The starting design is a minibinder of 79 residues, built from helices and connecting loops, and the model cannot place it on its target with any confidence. That target is a 2'-5' RNA ligase superfamily protein from Actinomycetes, or possibly one domain of it. Every structure and binding effect described here is computed, not measured.

Target: MTARHHVTVHLDGPAAQAIDALRAVWDPVMRGIAPAHVTVVYPEETVDTPLLLERLRRVAAVTAPIPLAIGRITAADEGRGGVFALVDDPTGRLAALRTELLRPPQRHGRYPFHATIAHPRTAESPARCWDALRGHDLAVPVTAHEALWTVTDTSTRTVLARYPFRG

Starting design: MVLSLEEAMDLIAKLPINPTSDEIKDLAEKIAEVVIANSDKSPSVYHRLLVAAIEFLAGKIDDPSARERLLEVVRKYRR

This is the structural model for those sequences.
Amino acid sequence: MTARHHVTVHLDGPAAQAIDALRAVWDPVMRGIAPAHVTVVYPEETVDTPLLLERLRRVAAVTAPIPLAIGRITAADEGRGGVFALVDDPTGRLAALRTELLRPPQRHGRYPFHATIAHPRTAESPARCWDALRGHDLAVPVTAHEALWTVTDTSTRTVLARYPFRG
Amino acid sequence: MVLSLEEAMDLIAKLPINPTSDEIKDLAEKIAEVVIANSDKSPSVYHRLLVAAIEFLAGKIDDPSARERLLEVVRKYRR
Repeated sequence: MTARHHVTVHLDGPAAQAIDALRAVWDPVMRGIAPAHVTVVYPEETVDTPLLLERLRRVAAVTAPIPLAIGRITAADEGRGGVFALVDDPTGRLAALRTELLRPPQRHGRYPFHATIAHPRTAESPARCWDALRGHDLAVPVTAHEALWTVTDTSTRTVLARYPFRG
Repeated sequence: MVLSLEEAMDLIAKLPINPTSDEIKDLAEKIAEVVIANSDKSPSVYHRLLVAAIEFLAGKIDDPSARERLLEVVRKYRR
């Protein structure tokens, strides 16, 4: 299994509790692998890792803590492609961070911010999860205080570095 | 003492990684008590999510009597 590196924000408080509760029911395998999180940069978007991390260090240092909200539940392929809670970024600060990190030569994908409830490769019944949860909006606020550089394999996610938002 | 809807979500979040059928049953029964005790309150997202959780968890319970009692709660309180 090839290790995959991400830039993430881990959730805490009531937002993490909500995602963790849903995962405990619908995707206990994923609950055992990674804490509740939002991905900011995917491995496929990273061309120059040292440059990405230099940008992350610099931009995080001037970014204020980021208010977010865990919001509407959505799905890919009627749940078969996964079930997610969209993440609202009302100040635009998470999007601004992602934009700065993904300036050339990095590759900029089109991924709305989300927290995964049921992953298509680990969840037993992602279509049933979608049938049960569709139409719901969690509406749970959370403030992100740091970005993380992480590595994930089949069994665990490890935090390699932390970048506090000090702005 | 009956938990709030939010406290029930927190209890679910703390379920052990590889829970036994008995642990799943105990959790589902406690959540069902919360759903019943909060049945005359205004509708909330957590009420609907807890009912959905009971239904899914009931499918993982070995005890057929407990499973059926929980499914009766689901049928009665689904909104």

Each step mutates the binder and compares the result with the incumbent, the best design so far.

The first step, Ile17→Asp, is predicted to be harmful. It replaces a branched hydrocarbon in a binder loop with a short, negatively charged side chain. Neither version settles into a reliable pose, so there are no contacts to explain the decline.

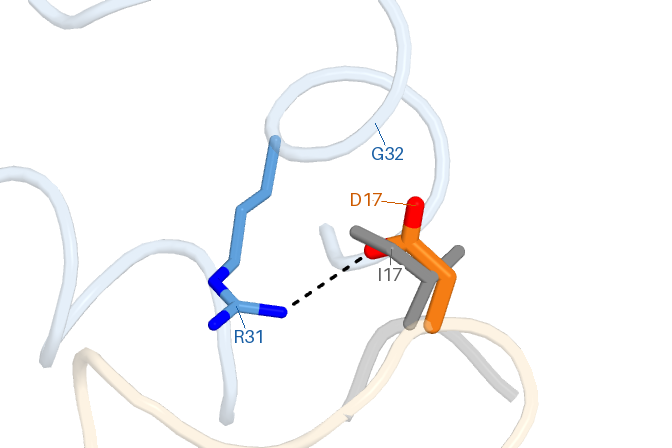
Ile17→Asp with target Arg31 and Gly32, showing the old side chain in gray, the new one in orange and the target's residues in blue. Here and below, any dashes link polar atoms that lie close in one sampled model; a bond that most other predictions lack is treated as absent in the text.

Met9→Trp, in the binder's first helix, is predicted to be harmless but no help. A large aromatic ring offers more surface than methionine's flexible chain, yet the binder's placement remains uncertain. The starting design stays.

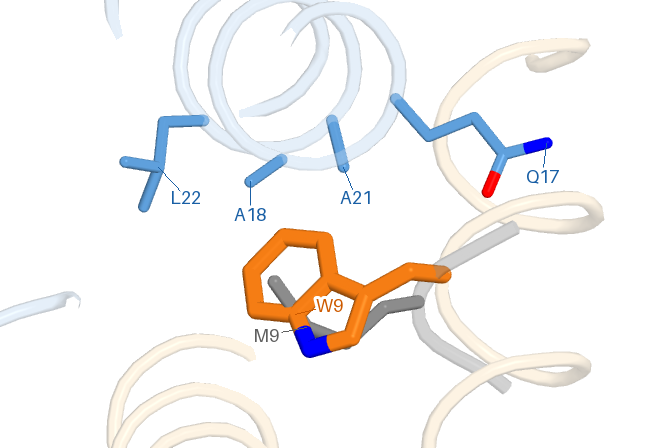
Met9→Trp with target Gln17, Ala18, Ala21 and Leu22.

Ala13→Met/Pro16→Thr/Lys60→Arg is inferior by the score. The mutations add bulk to the first helix, remove a rigid proline from the following loop and exchange one positive side chain for another in the third helix. With no dependable pose before or after, the cause is unclear.

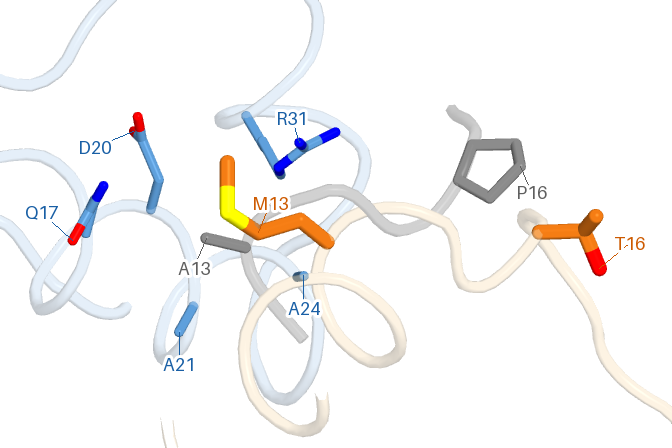
Ala13→Met and Pro16→Thr with target Gln17, Asp20, Ala21, Ala24 and Arg31.

With Asp10→Ala, the modelled interface improves, and this design becomes the incumbent. The binder now takes up a definite position, with Ala10 in its first helix grazing target Gln17. So light a touch is unlikely to explain the gain by itself. Alanine favors helices more than aspartate does, and it removes a negative charge near a target helix that carries Asp20, so either effect may contribute.

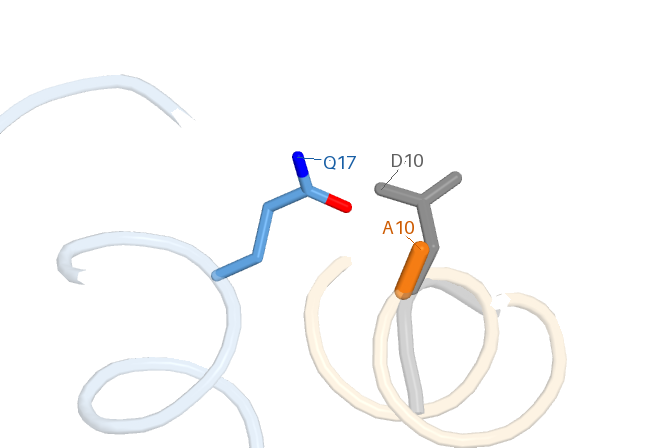
Asp10→Ala with target Gln17.

Met9→Arg makes the design much less likely to bind, by the model. In the incumbent, Met9 brushes target Ala18, Ala21 and Leu22, a nonpolar patch on a helix. With arginine, the pose is no longer trustworthy. A plausible reading is that this patch offers nothing to compensate a charge, which would also fit the neutral result for uncharged tryptophan, although that came before there was a pose to lose.

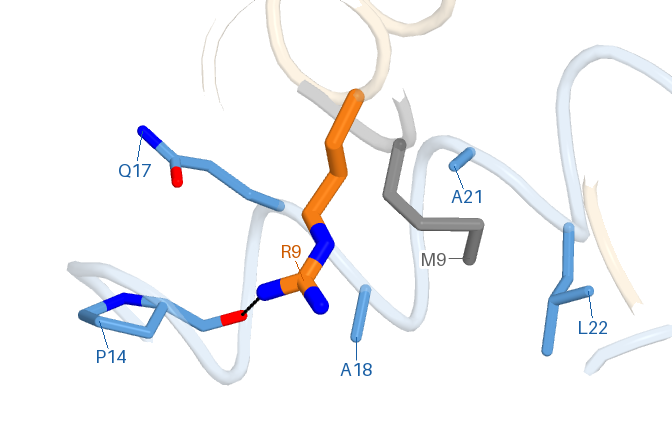
Met9→Arg with target Pro14, Gln17, Ala18, Ala21 and Leu22.

Phe56→Leu is computed to be strongly unfavorable. From the binder's third helix, the phenylalanine ring rests against target Val25, Trp26, Ser125 and Arg128. Leucine leaves the binder without a clear placement. It keeps the hydrophobic character but loses the flat ring, so hydrophobicity alone does not seem to satisfy this partly polar site.

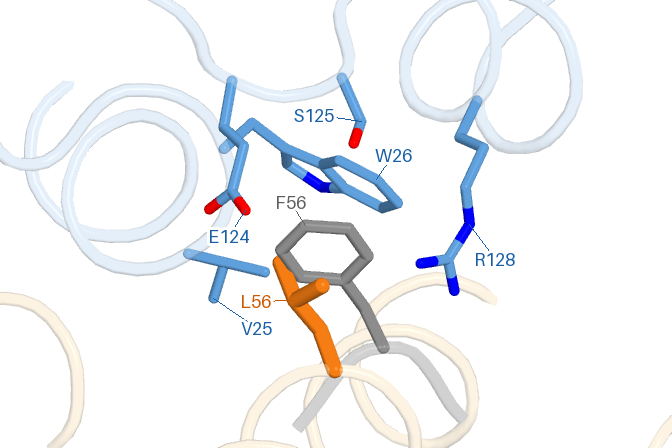
Phe56→Leu with target Val25, Trp26, Glu124, Ser125 and Arg128.

The modelled interface deteriorates sharply with Lys14→Glu/Ile17→Ala/Val45→Leu. In the incumbent, Lys14 skims target Arg31, Ile17 lies against target Arg31 and Gly32, and Val45 in the third helix leans on target His136. The variant reverses a charge, shrinks one nonpolar side chain and enlarges another. Its pose is uncertain, and no single mutation can be blamed.

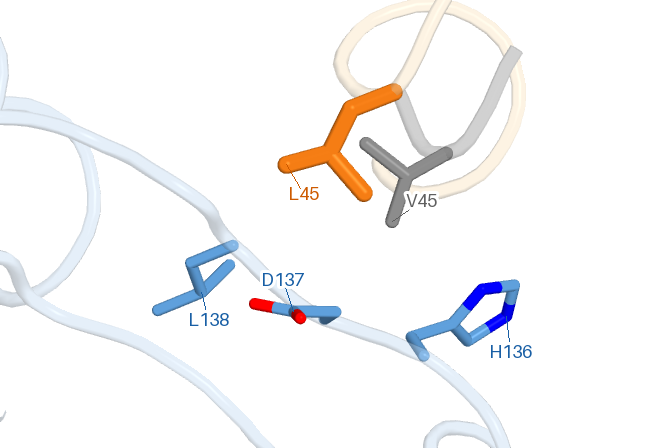
Val45→Leu with target His136, Asp137 and Leu138.

Ala53→Glu is predicted to be very harmful. The alanine's methyl group, on the third helix, sits against target Val25, and with glutamate the model cannot settle on an arrangement. A longer, charged side chain probably fits poorly in such a close, nonpolar contact.

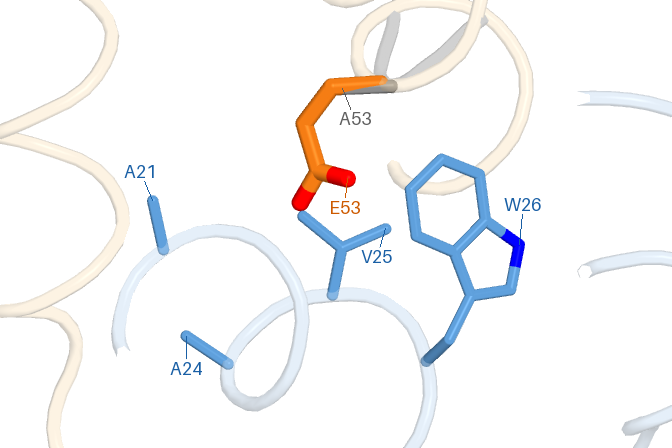
Ala53→Glu, laid onto the earlier design's pose, with target Ala21, Ala24, Val25 and Trp26.

Met9→Lys/Leu15→Phe/Phe56→Ile is far inferior by the score, and the defined pose disappears. Binder Leu15 had been resting on target Ala24 from its loop, while its backbone hydrogen-bonded to target Arg31. The other two mutations resemble earlier ones, with a positive charge at 9 and an aliphatic side chain at 56. Either could account for the drop, so this step says little about phenylalanine at 15.

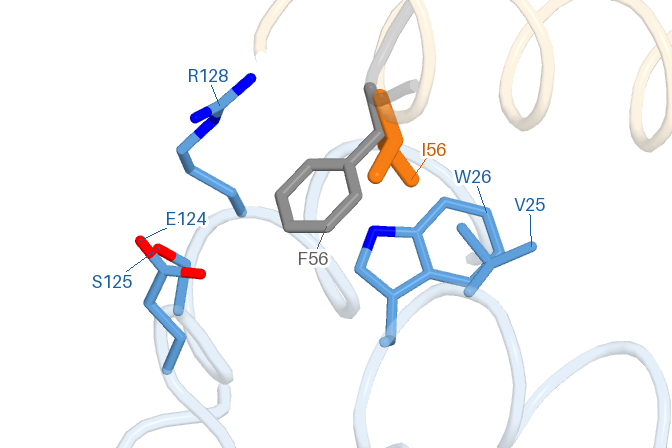
Phe56→Ile, laid onto the earlier design's pose, with target Val25, Trp26, Glu124, Ser125 and Arg128.

Ala52→Ile is computed to be unfavorable. Ala52, on the third helix, only just reaches target Trp26 and Ala132, which might suggest a gap to fill. With isoleucine, however, the binder's position becomes doubtful. The space may be too tight for it, or its branching next to the backbone may suit the helix poorly.

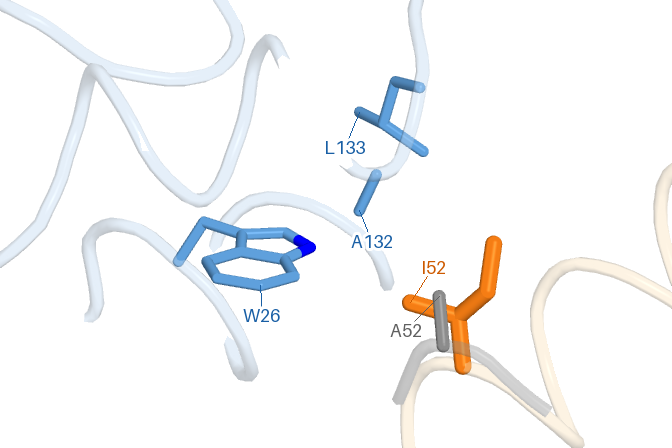
Ala52→Ile with target Trp26, Ala132 and Leu133.

Ile17→Leu/Ala52→Val/Phe56→Tyr is less likely to bind, by the model, although it keeps a pose. Val52 makes fuller contact with target Trp26 and Ala132 than alanine did. Tyr56 stays on target Val25 and Trp26 and gains a hydrogen bond to target Glu124, but no longer rests on Ser125 or Arg128. Leu17 keeps target Gly32 and loses Arg31, while binder Ala53 comes away from target Val25. The losses may outweigh the gains, and the incumbent is unchanged.

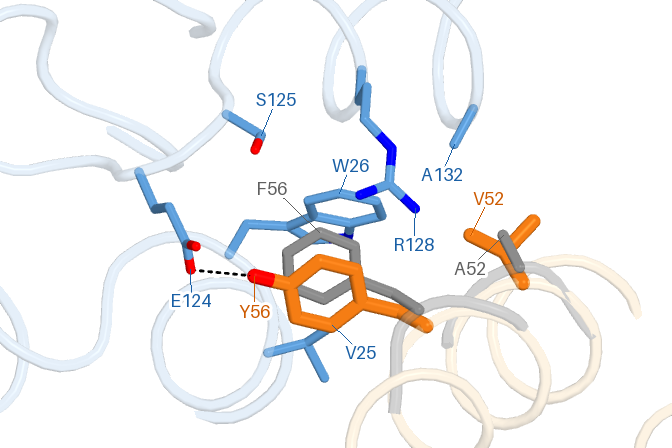
Phe56→Tyr and Ala52→Val with target Val25, Trp26, Glu124, Ser125, Arg128 and Ala132.

With Lys14→Asn/Ile17→Lys/Lys60→Met, the modelled interface deteriorates badly and no reliable pose remains. Methionine cannot make the salt bridge that binder Lys60 formed with target Glu124. Lysine at 17 also puts a positive charge where isoleucine lay against target Arg31. Both are plausible costs, but this step cannot separate them from each other or from the change at 14.

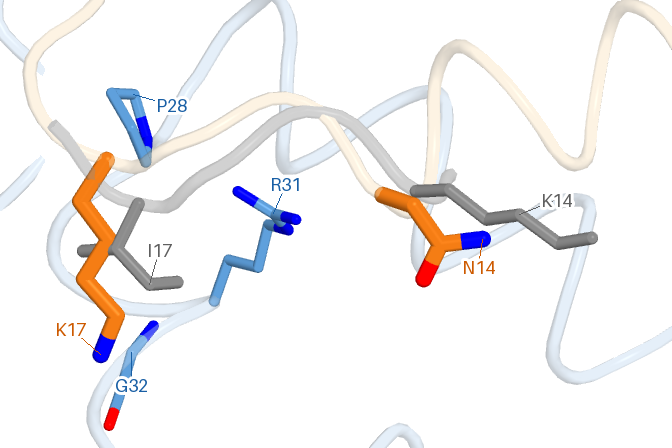
Ile17→Lys and Lys14→Asn with target Pro28, Arg31 and Gly32.

Phe56→Glu is computed to be strongly favorable, and it is carried forward alongside Ala10. Glutamate preserves the packing against target Val25, Trp26 and Arg128, and adds a salt bridge to that arginine. The contact with target Ser125 goes, as does the salt bridge from binder Lys60 to target Glu124.

The likely advantage is that glutamate serves both sides of the site. Its methylene groups can lie against nonpolar neighbors while its carboxylate pairs with the positive charge. Leucine, isoleucine and tyrosine offer no such pairing.

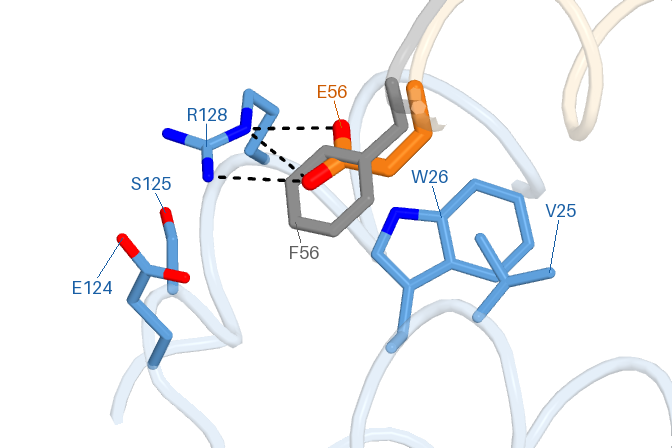
Phe56→Glu with target Val25, Trp26, Glu124, Ser125 and Arg128.

Met9→Ile/Leu15→Tyr/Tyr46→Val is predicted to be severely harmful. In the new incumbent, Met9 lightly touches target Gln17, Ala18 and Ala21, the backbone of Leu15 bonds to target Arg31, and Tyr46 grazes Val140 on a target strand. These modest contacts do not readily explain why the whole pose becomes uncertain. The mutations may disturb the binder's own packing, but none is isolated.

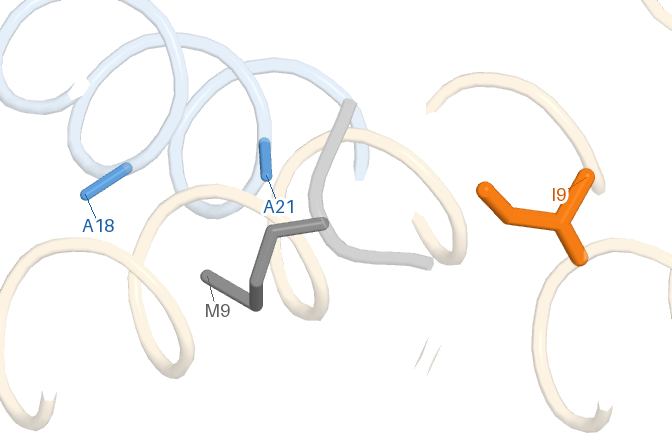
Met9→Ile, laid onto the earlier design's pose, with target Ala18 and Ala21.

Lys14→Asn/Asn38→His/Val45→Thr is superior by the score and becomes the incumbent. The contacts change little. Asn14 skims target Arg31 as lysine did, and position 38 in the second helix has no lasting contact with the target in either form. Thr45 keeps valine's light touch on the target loop at Asp137 and Leu138, and also reaches His136.

Removing a positive charge near an arginine could help, as could offering a hydroxyl to a partly polar loop, but the gain belongs to the three mutations together. Asn14 also appeared in a combination that fared much worse, which shows how little a grouped result says about one member.

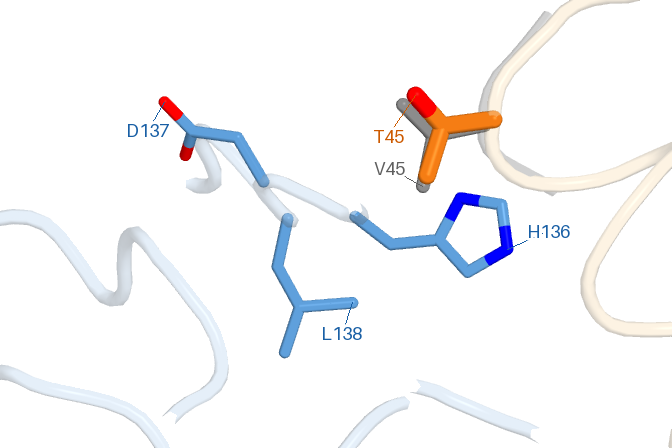
Val45→Thr with target His136, Asp137 and Leu138.

Glu6→Asn, in the first helix, is computed to be about neutral. This position hydrogen-bonds to target Gln17 through its backbone, so the bond survives the change of side chain. Elsewhere, binder Ala52 loses its packing on target Trp26 and binder Glu56 its packing on target Arg128, with no clear net effect. The incumbent keeps Glu6.

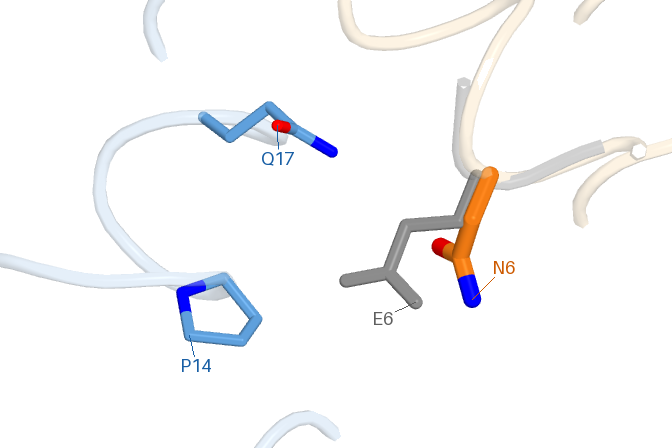
Glu6→Asn with target Pro14 and Gln17.

The best design overall carries Asp10→Ala/Lys14→Asn/Asn38→His/Val45→Thr/Phe56→Glu. It is far superior to the start by the score, and its interface is modelled with confidence.

Final design: MVLSLEEAMALIANLPINPTSDEIKDLAEKIAEVVIAHSDKSPSTYHRLLVAAIEELAGKIDDPSARERLLEVVRKYRR

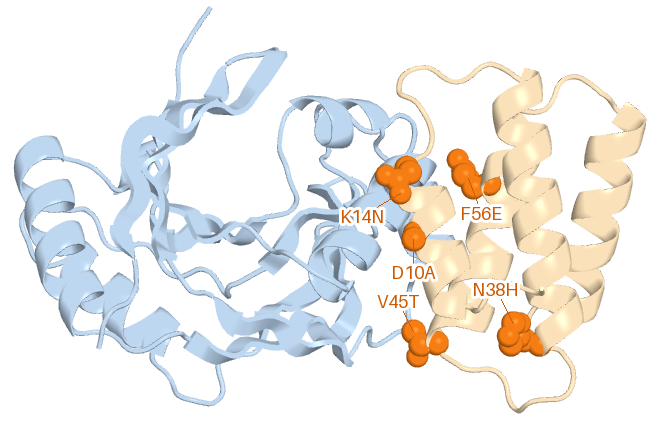
The whole final complex, with the target in pale blue, the binder in pale orange and the side chains that differ from the start as orange spheres.

Against this target, the predictions favor a binder that engages through its first and third helices. On the first, Ala10 rests on target Gln17, Ile12 on target Ala21, and Ala13 on target Asp20 and Ala21. Backbone hydrogen bonds run from binder Glu6 to target Gln17, and from binder Ala13 and Leu15 to target Arg31. Alanine is preferred to aspartate at 10. Methionine at 9 and isoleucine at 17 are worth keeping, since no design that replaced either came out ahead, and arginine at 9 is especially costly.

On the third helix, the clearest predicted preference is for glutamate at 56, packed against target Val25 and Trp26 and paired with target Arg128. Around it, binder Ala52 meets target Trp26, binder Lys60 hydrogen-bonds to the backbone of target Val25, and binder Arg48 and Leu49 lie against target His136. Asn14, His38 and Thr45 are supported only as a set. The model favors small alanines at 52 and 53, and argues against extra bulk at 52, a long charged side chain at 53 and a purely aliphatic one at 56.